# Mutating a nanobody against a putative acetyltransferase

The target is a putative acetyltransferase: MDLLIKQTSMEDFRITENITREAFWNVYKPGCNEHLVLHNLRKSQSNIKELDLVAFYNDQIVGHIISTKAMVVDSQYKEYEVLCVGPLSVLPNFQKKGIGGRLLKESIEIARSLGFRGMILFGNPDYYHRFGFRNAKEFEITTKDFQNFEPFMALELFEKAFIDVRGRFIEDESFNVNEDELNEFEKQFPYKEKQITDTQLKM

The starting nanobody, numbered sequentially: QVQLVESGGGLVQVGGSLRLSCVVSGSSFSFYIVGWYRQAPGKRREMVADITGKGVTNYAGSVKGRFTISRDNAKKTSYLQMNNVKPEDTGVYYCRLLSVKGYWGQGTQVTVSS

Modelled complex:
């Protein structure tokens, strides 16, 4: 596999938004909003250009990952900087070839080299455990509503990075998508049919 | 642009009651945790209470049982009901949206007199 991972250049931003749209379309709801999340994260003060990465397969961009600044707020209201991972996207025809894992590993190594203490995400535990992610409850890190559940996971980037980091995870406001904004943004993309699927039944 | 405006401060007697309001504009209010903080002269700003978009509340031990935080998402407003106030409740009260960027109001003065 001839795979090259690079920092995303501005000329490829729309390509990565389309990849994200394709990867998430109809997965969690009819349609998706993750491409608008990506669009807005790049305009946020939480943006970290070094953690906006594309995967090239034979000169074609087929995958993308972004990680952005977030925080954990403890019971004393002290704030600790962490990273929020996502979206992570691979074009459907290129999935299950290890491309997502390569993107994630590269993102982890860059985040470690930049001195960040840890990464937090929502994702399938069967996938993320092999990269060292563990349930966030093991670190006493909760959602903003004081909840834990299986997909809520965290990774220490150095030994005991979370030893004193406990509390509520707060991600960038770009993850809160306005539906009217999404409908307007969708006008910039080709029509794609929204469908109800088995992956959406509990949502 | 996100703006937070507190109101309802003033003079209140020990044991009395006062209701503070925080009106938020320029945001998707229901997304944010809204917090109330206070600062007495010469002291650090401290959390009083906060409330999530779904209505889950959290209180500092010094005010638990006396203060009640609430929110009206339709009016983009949070309320802090202060009952049985004590001299140590005197200070400037601020509302805040807990976020990476951090949004604060200008504050409203509460003075508890004997």
């Amino acid at each position: 596999m001839d795979l090259l991972i690079k920092q995303t250049s501005m000329e490829d931003f729309r390509i990565t938004e389309n990849i994200t749209r394709e990867a998430f379309w109809n997965v969690y709801k009819p349609g998706c909003n993750e491409h608008l999340v990506l669009h807005n994260l790049r305009k946020s003060q939480s943006n970290i250009k070094e953690l906006d990465l594309v995967a090239f397969y034979n000169d074609q961009i087929v995958g993308h990952i972004i990680s952005t600044k977030a925080m954990v707020v403890d019971s004393q209201y002290k704030e600790y900087e962490v990273l929020c991972v996502g979206p992570l996207s691979v074009l459907p025809n290129f999935q299950k070839k290890g491309i997502g894992g390569r993107l994630l590993k590269e993102s982890i190594e860059i985040a470690r080299s930049l001195g960040f203490r840890g990464m937090i995400l929502f994702g399938n535990p069967d996938y993320y455990h092999r990269f060292g992610f563990r349930n966030a409850k093991e670190f006493e890190i909760t959602t903003k509503d004081f909840q834990n559940f299986e997909p809520f996971m965290a990774l220490e980037l150095f030994e005991k990075a979370f030893i004193d980091v406990r509390g509520r995870f707060i991600e960038d406001e770009s993850f809160n998508v306005n539906e009217d904004e999404l409908n307007e943004f969708e006008k910039q993309f080709p029509y794609k049919e929204k469908q109800i699927t088995d992956t959406q039944l509990k949502m | 642009q996100v703006q937070l405006v507190e109101s309802g401060g003033g003079l209140v007697q020990v044991g009395g009651s006062l209701r503070l309001s925080c009106v938020v504009s320029g945001s998707s209010f229901s997304f944010y945790i809204v917090g109330w903080y206070r600062q007495a002269p010469g002291k650090r700003r401290e959390m009083v209470a906060d409330i999530t978009g779904k209505g889950v509340t959290n209180y500092a031990g010094s005010v638990k049982g006396r203060f009640t935080i609430s929110r009206d998402n339709a009016k983009k407003t949070s309320y802090l009901q202060m009952n049985n106030v004590k001299p140590e409740d005197t200070g400037v009260y601020y509302c805040r949206l807990l976020s990476v960027k951090g949004y604060w109001g200008q504050g409203t003065q509460v003075t508890v007199s004997s």

All structures and outcomes here are computed rather than measured, and real binding may differ.

## Asp50Glu/Thr52Asp/Ser99Phe

The reference, meaning the best design so far, is initially the starting nanobody. Its Asp50 hydrogen-bonds to target Tyr77 and pairs with target Arg168, Thr52 hydrogen-bonds to target Asp145, and Ser99 grazes target Met71 and Ile170. Do these mutations make the binder stickier?

No, it is predicted to be far less sticky, with no reliable placement. Asp52 may repel target Asp145, though any of the three could be responsible.

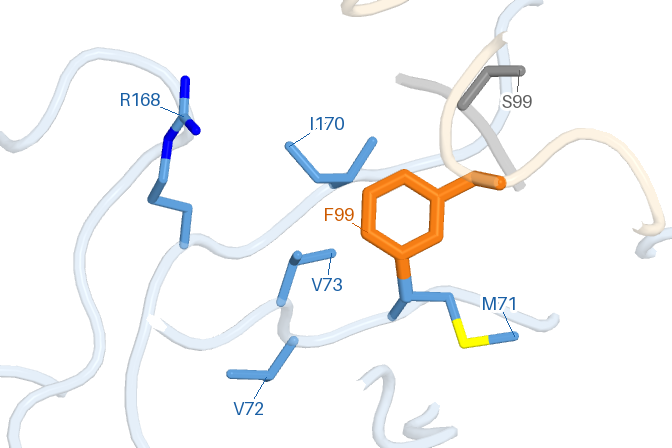
Ser99Phe near target Met71 and Ile170, with the old side chain gray, the new one orange and target residues blue. Only one of the repeated predictions is pictured each time, with dashes for its possible hydrogen bonds; only those that persist from model to model count as bonds in the text.

## Thr52Ile/Arg96Tyr

Thr52 in CDR2 bonds to target Asp145, and Arg96 in CDR3 forms a salt bridge with target Glu79. After these mutations, does binding go down?

Yes, predicted binding falls steeply, and the complex becomes uncertain. Losing the charge pair is a plausible cause.

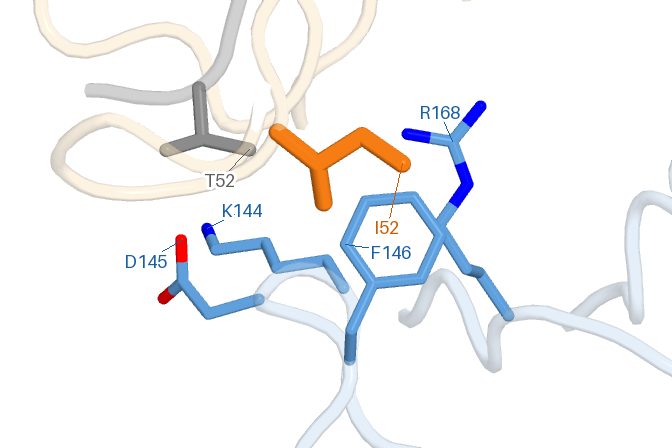
Thr52Ile, overlaid on the reference pose, near target Asp145 and Phe146.

## Tyr32Arg/Val56Asn/Tyr103Arg

Both binder tyrosines hydrogen-bond to target Glu173, while Val56 rests against target Phe146. What does replacing them do to affinity?

It greatly reduces predicted affinity, leaving no dependable pose. Charge may not make up for two lost rings, and asparagine offers less nonpolar surface than valine.

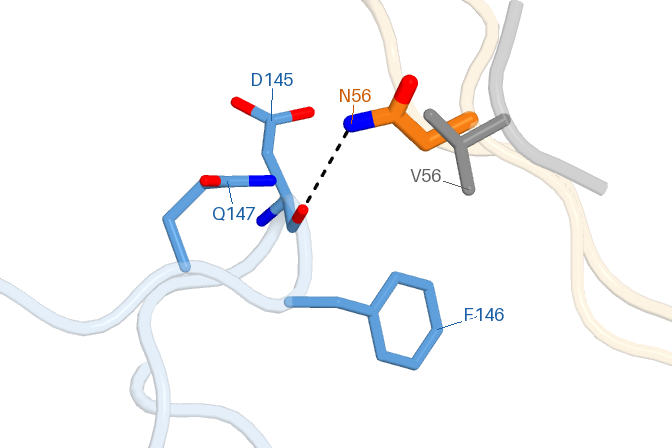
Val56Asn near target Asp145, Phe146 and Gln147.

## Phe31Glu/Arg96His/Ser99Ile

Phe31 in CDR1 lies against target Glu173 and Asn176, its backbone bonded to target Lys144. Arg96 pairs with target Glu79, and Ser99 makes only glancing contact. Would these mutations strengthen the grip?

No, the modelled grip is much weaker, and placement is unclear. Glu31 may repel target Glu173, while mostly uncharged histidine is a poor salt-bridge partner.

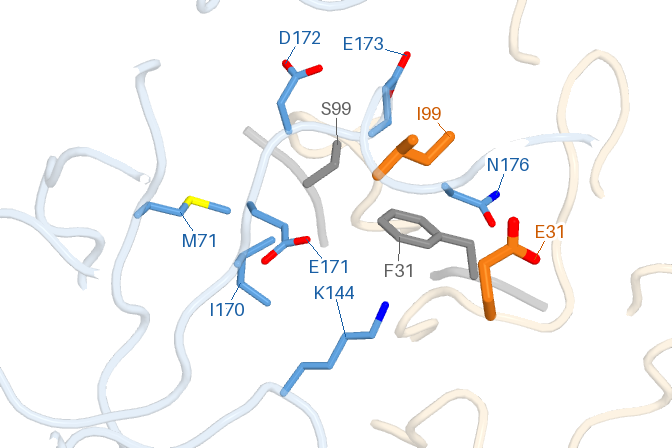
Phe31Glu/Ser99Ile, overlaid on the reference pose, near target Ile170 and Glu173.

## Phe31Leu/Arg96Asn

The Phe31 ring meets target Glu173 and Asn176, and Arg96 reaches target Glu79. Before ordering this mutant, should we expect binding to suffer?

Yes, predicted binding suffers badly, with no trustworthy pose. Leucine stays hydrophobic, so suspicion again falls on the lost Arg96 charge.

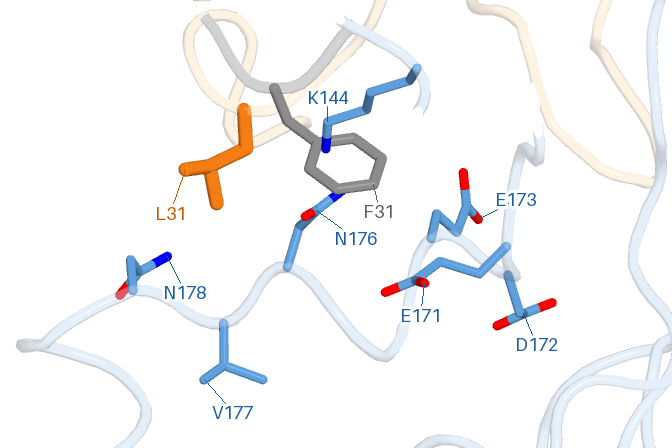
Phe31Leu near target Lys144, Glu173 and Asn176.

## Phe31Tyr/Tyr32Phe/Lys101Asn

Phe31 and Tyr32 flank target Glu173, and Lys101 in CDR3 brushes target Gln45. Is this mutant affinity-enhancing, affinity-reducing or neutral?

It is predicted to enhance affinity and becomes the reference. Asn101 hydrogen-bonds to target Ser44, Asp172, Glu173 and the Gln45 backbone. Tyr31 adds packing against target Lys144, while Phe32 still touches Glu173 without a hydrogen bond. Ser99 now bonds to target Glu173, and Val100 gains target Met71 and Asp172. An amide both donates and accepts hydrogen bonds, so Asn101 may anchor the loop, but its effect is not isolated.

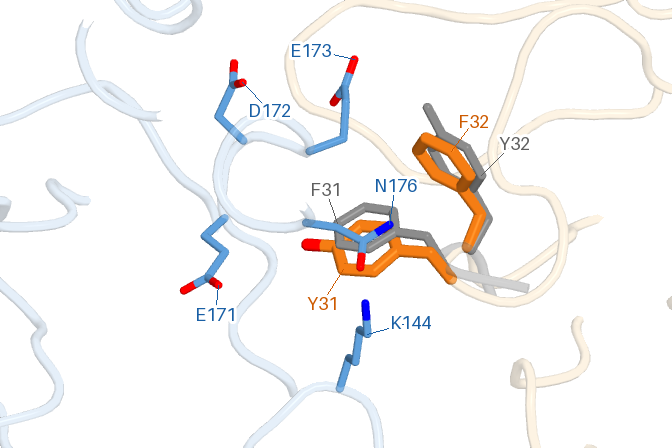
Phe31Tyr/Tyr32Phe near target Lys144, Glu173 and Asn176.

## Tyr31Phe/Phe32Ser/Tyr103Pro

All three binder rings touch target Glu173, and Tyr103 also hydrogen-bonds to it. Is this mutant stickier?

No, it is predicted to be less sticky. Ser32 bonds to target Glu173, but Pro103 makes no lasting contact and Phe31 keeps only target Asn176. Val100 and Asn101 also lose contacts. Gains elsewhere apparently cannot offset the lost aromatic surface.

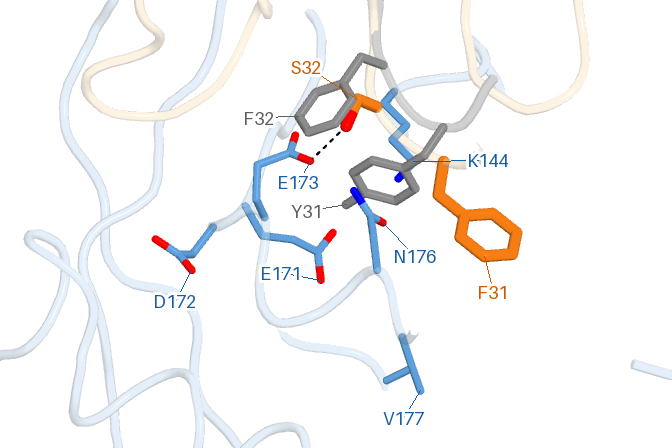
Tyr31Phe/Phe32Ser near target Glu173 and Asn176.

## Tyr31Asp/Tyr59Phe/Val100Ala

Tyr31 touches target Lys144, Glu173 and Asn176, Tyr59 has no consistent contact, and Val100 nestles against target Ala70, Met71 and Asp172. Does binding go down?

Yes, predicted binding plunges, and no clear pose emerges. Alanine may underfill the valine's site, while Asp31 brings negative charge near target Glu173.

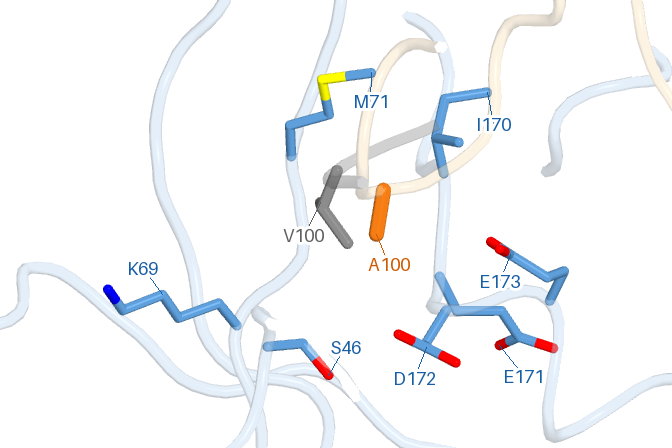
Val100Ala, overlaid on the reference pose, near target Met71 and Asp172.

## Tyr31Phe/Ile33Val/Lys54Arg

Tyr31 and Ile33 lean on target Lys144, and Lys54 in CDR2 skims target Asp145. What happens to affinity?

Predicted affinity stays about level, so the reference stands. Phe31 keeps the packing but loses the backbone hydrogen bond, Val33 still meets target Lys144, and Arg54 settles against target Asp145. Each swap preserves the side chain's character, which probably limits the effect.

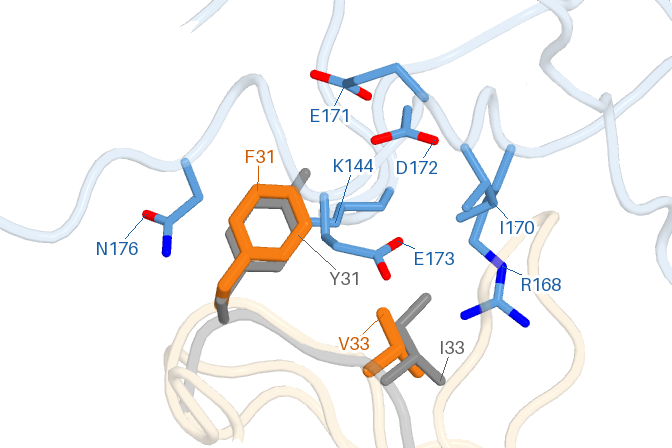
Tyr31Phe/Ile33Val near target Lys144 and Glu173.

## Tyr31Trp/Phe32Tyr/Tyr103Lys

These three binder rings surround target Glu173. Would changing them strengthen the grip?

No, the modelled grip weakens. Trp31 additionally reaches target Glu171 and Tyr32 bonds to target Glu173, but Lys103 finds no stable partner. Ser99 loses its hydrogen bond and Val100 some packing, suggesting that the Tyr103 ring helps seat CDR3.

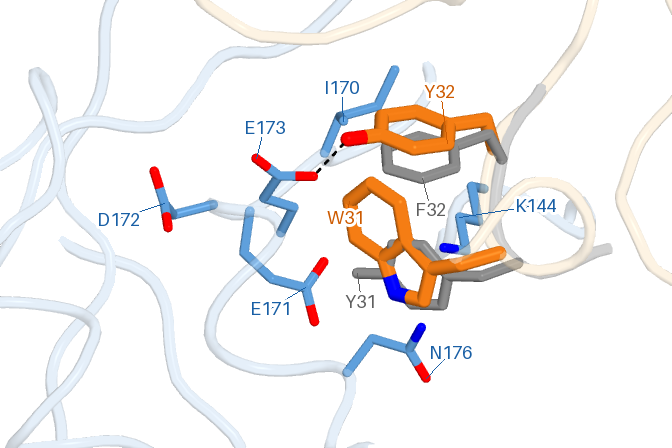
Tyr31Trp/Phe32Tyr near target Glu171 and Glu173.

## Phe32Val/Ile33Ser/Tyr59Pro

Phe32 touches target Glu173, Ile33 touches target Lys144, and Tyr59 has no regular partner. Should we expect these mutations to hurt binding?

Yes, predicted binding is far worse, and the pose is unresolved. Smaller side chains may leave gaps, and proline could distort the binder's backbone.

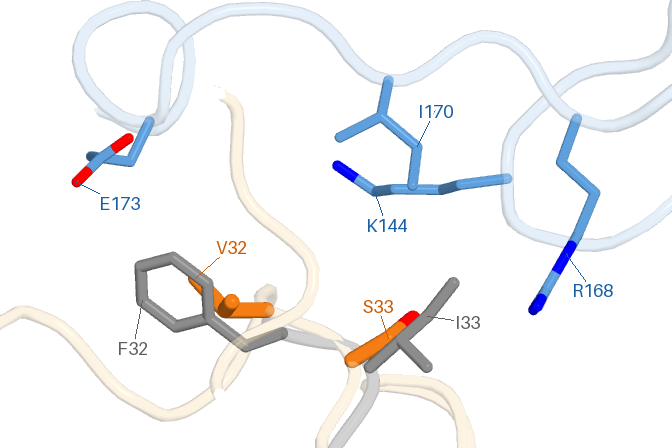
Phe32Val/Ile33Ser near target Lys144 and Glu173.

## Asn101Leu/Tyr103Arg

Asn101 bonds to target Ser44, Gln45, Asp172 and Glu173, the last shared with Tyr103. Is this mutant enhancing, reducing or neutral?

It is strongly affinity-reducing in the prediction, with no credible placement. Leucine's side chain cannot hydrogen-bond, which probably dismantles this network, and the Tyr103 ring goes too.

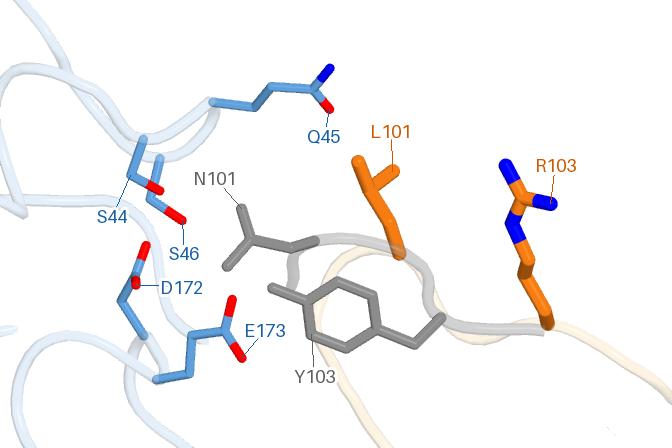
Asn101Leu/Tyr103Arg near target Ser44, Asp172 and Glu173.

## Ile33Gln/Tyr103Arg

Ile33 sits against target Lys144, and Tyr103 bonds to target Glu173. Do these mutations make the binder stickier?

No, it is predicted to be much less sticky and cannot be placed reliably. Arg103 again accompanies a large loss, though polar Gln33 may also suit the lysine's hydrocarbon stem poorly.

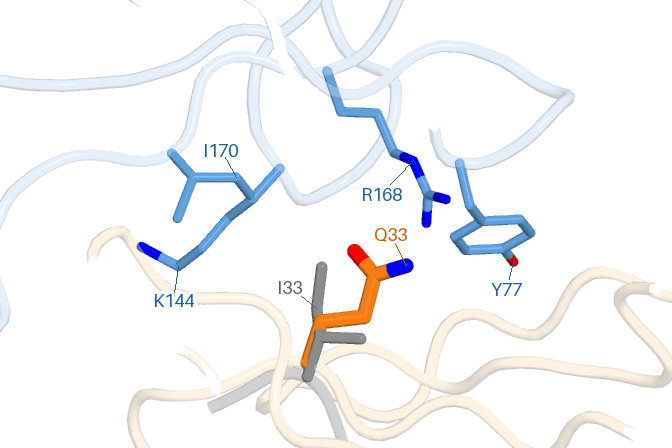
Ile33Gln near target Lys144 and Ile170.

## Tyr31Asp/Asn58Glu

Tyr31 contacts target Lys144, Glu173 and Asn176, while Asn58 in CDR2 lightly meets target Tyr77, Phe146 and Arg168. Does binding go down?

Yes, predicted binding declines. Asp31 keeps the backbone bond but lies only against target Asn176, Glu58 touches target Phe146, and Val100 loses target Asp172. The missing ring probably matters. Since a pose survives here, Asp31 alone may not explain the earlier collapse with Tyr59Phe/Val100Ala.

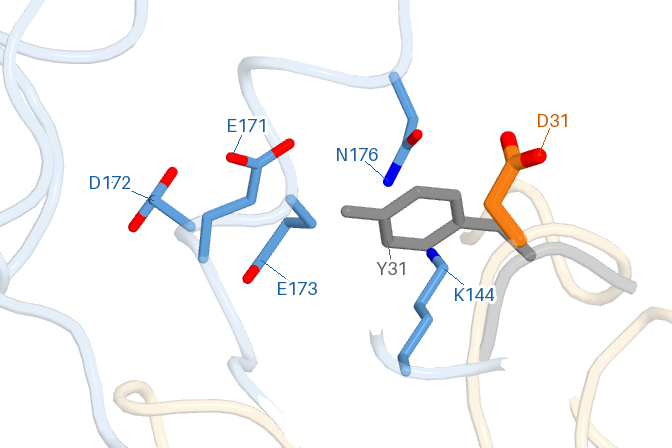
Tyr31Asp near target Lys144, Glu173 and Asn176.

## Tyr31Phe/Asn101Arg

Tyr31 rests on target Lys144, Glu173 and Asn176, and Asn101 centres a hydrogen-bond network. What do these mutations do to affinity?

They reduce predicted affinity. Arg101 merely lies against target Gln45, Phe31 loses packing with target Lys144, and Val100 loses target Asp172. Phe31 was tolerated earlier, so arginine is the likelier cause, perhaps being too long for the network.

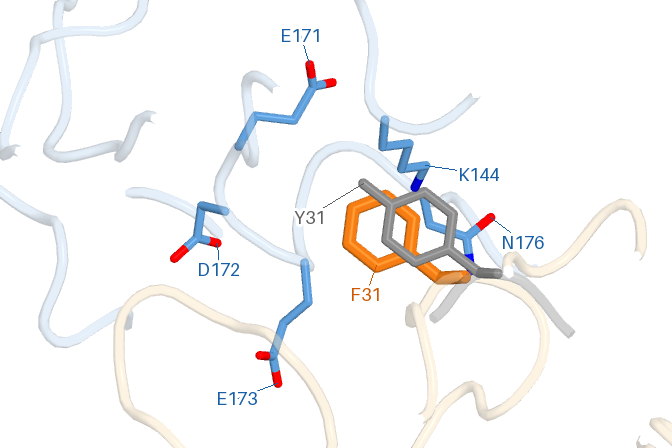
Tyr31Phe near target Lys144, Glu173 and Asn176.

## Val56Met/Arg96Tyr/Tyr103Asn

Val56 meets target Phe146, Arg96 pairs with target Glu79, and Tyr103 bonds to target Glu173. Would this mutant grip more strongly?

No, the expected grip is far weaker, and the arrangement is uncertain. Losing both the salt bridge and the ring probably costs too much to reveal methionine's effect.

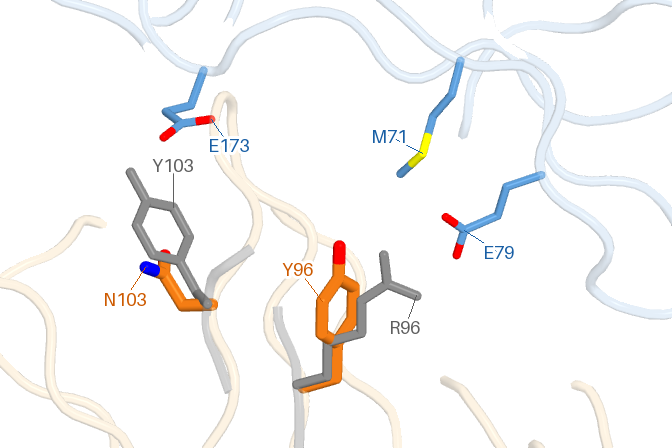
Arg96Tyr/Tyr103Asn, overlaid on the reference pose, near target Glu79 and Glu173.

## Ser28Asn/Ile33Val

In CDR1, Ser28 grazes target Asn176 and Ile33 contacts target Lys144. Should we expect these mutations to hurt binding?

No, they help predicted binding, and this mutant becomes the reference. Asn28 and Val33 keep much the same contacts, Thr52 gains target Phe146, and Tyr31 loses its backbone bond to target Lys144. These shifts do not clearly explain the gain.

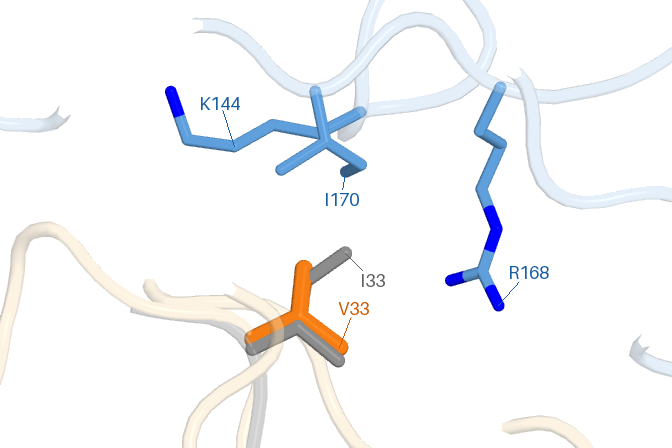
Ile33Val near target Lys144 and Ile170.

## Val33Ala/Leu98Lys

Val33 touches target Lys144, and Leu98 in CDR3 lies against target Ile170. Is this mutant enhancing, reducing or neutral?

It is predicted to reduce affinity sharply, with no convincing pose. Alanine may be too small, and Lys98 would put charge against a hydrophobic side chain.

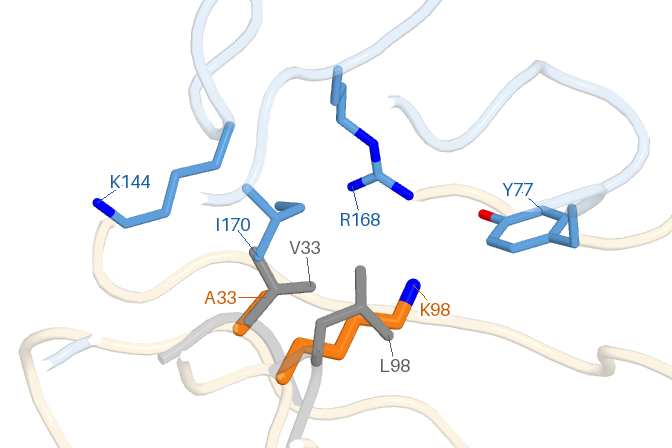
Val33Ala/Leu98Lys, overlaid on the reference pose, near target Lys144 and Ile170.

## What this target wants

The best design carries Ser28Asn/Phe31Tyr/Tyr32Phe/Ile33Val/Lys101Asn: QVQLVESGGGLVQVGGSLRLSCVVSGSNFSYFVVGWYRQAPGKRREMVADITGKGVTNYAGSVKGRFTISRDNAKKTSYLQMNNVKPEDTGVYYCRLLSVNGYWGQGTQVTVSS

Its predicted binding is far better than the starting nanobody's, with moderate confidence in the interface.

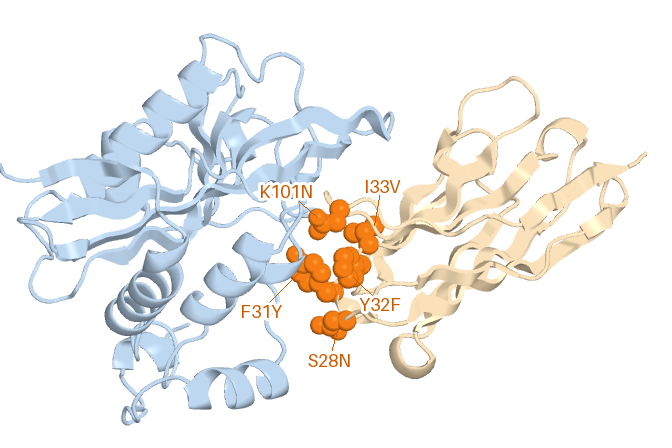
The final complex, with the target pale blue, the binder pale orange and side chains that differ from the start as orange spheres.

Every mutant combines mutations, so preferences at single positions are inferences. The predictions favor surrounding target Glu173 with binder rings at 31, 32 and 103, supported by Ser99 and by the compact amide of Asn101, which also reaches target Ser44, Gln45 and Asp172. They favor keeping two salt bridges, binder Arg96 to target Glu79 and binder Asp50 to target Arg168.

Branched hydrophobic side chains suit binder positions 33, 56, 98 and 100, against target Lys144, Phe146, Ile170 and Met71 respectively. The predictions disfavor shrinking these or making them polar, placing an acid at 31, and replacing Arg96. They also disfavor long positive side chains at 101 or 103, despite the nearby acids: this patch seems to reward shape and well-placed hydrogen bonds more than opposite charge.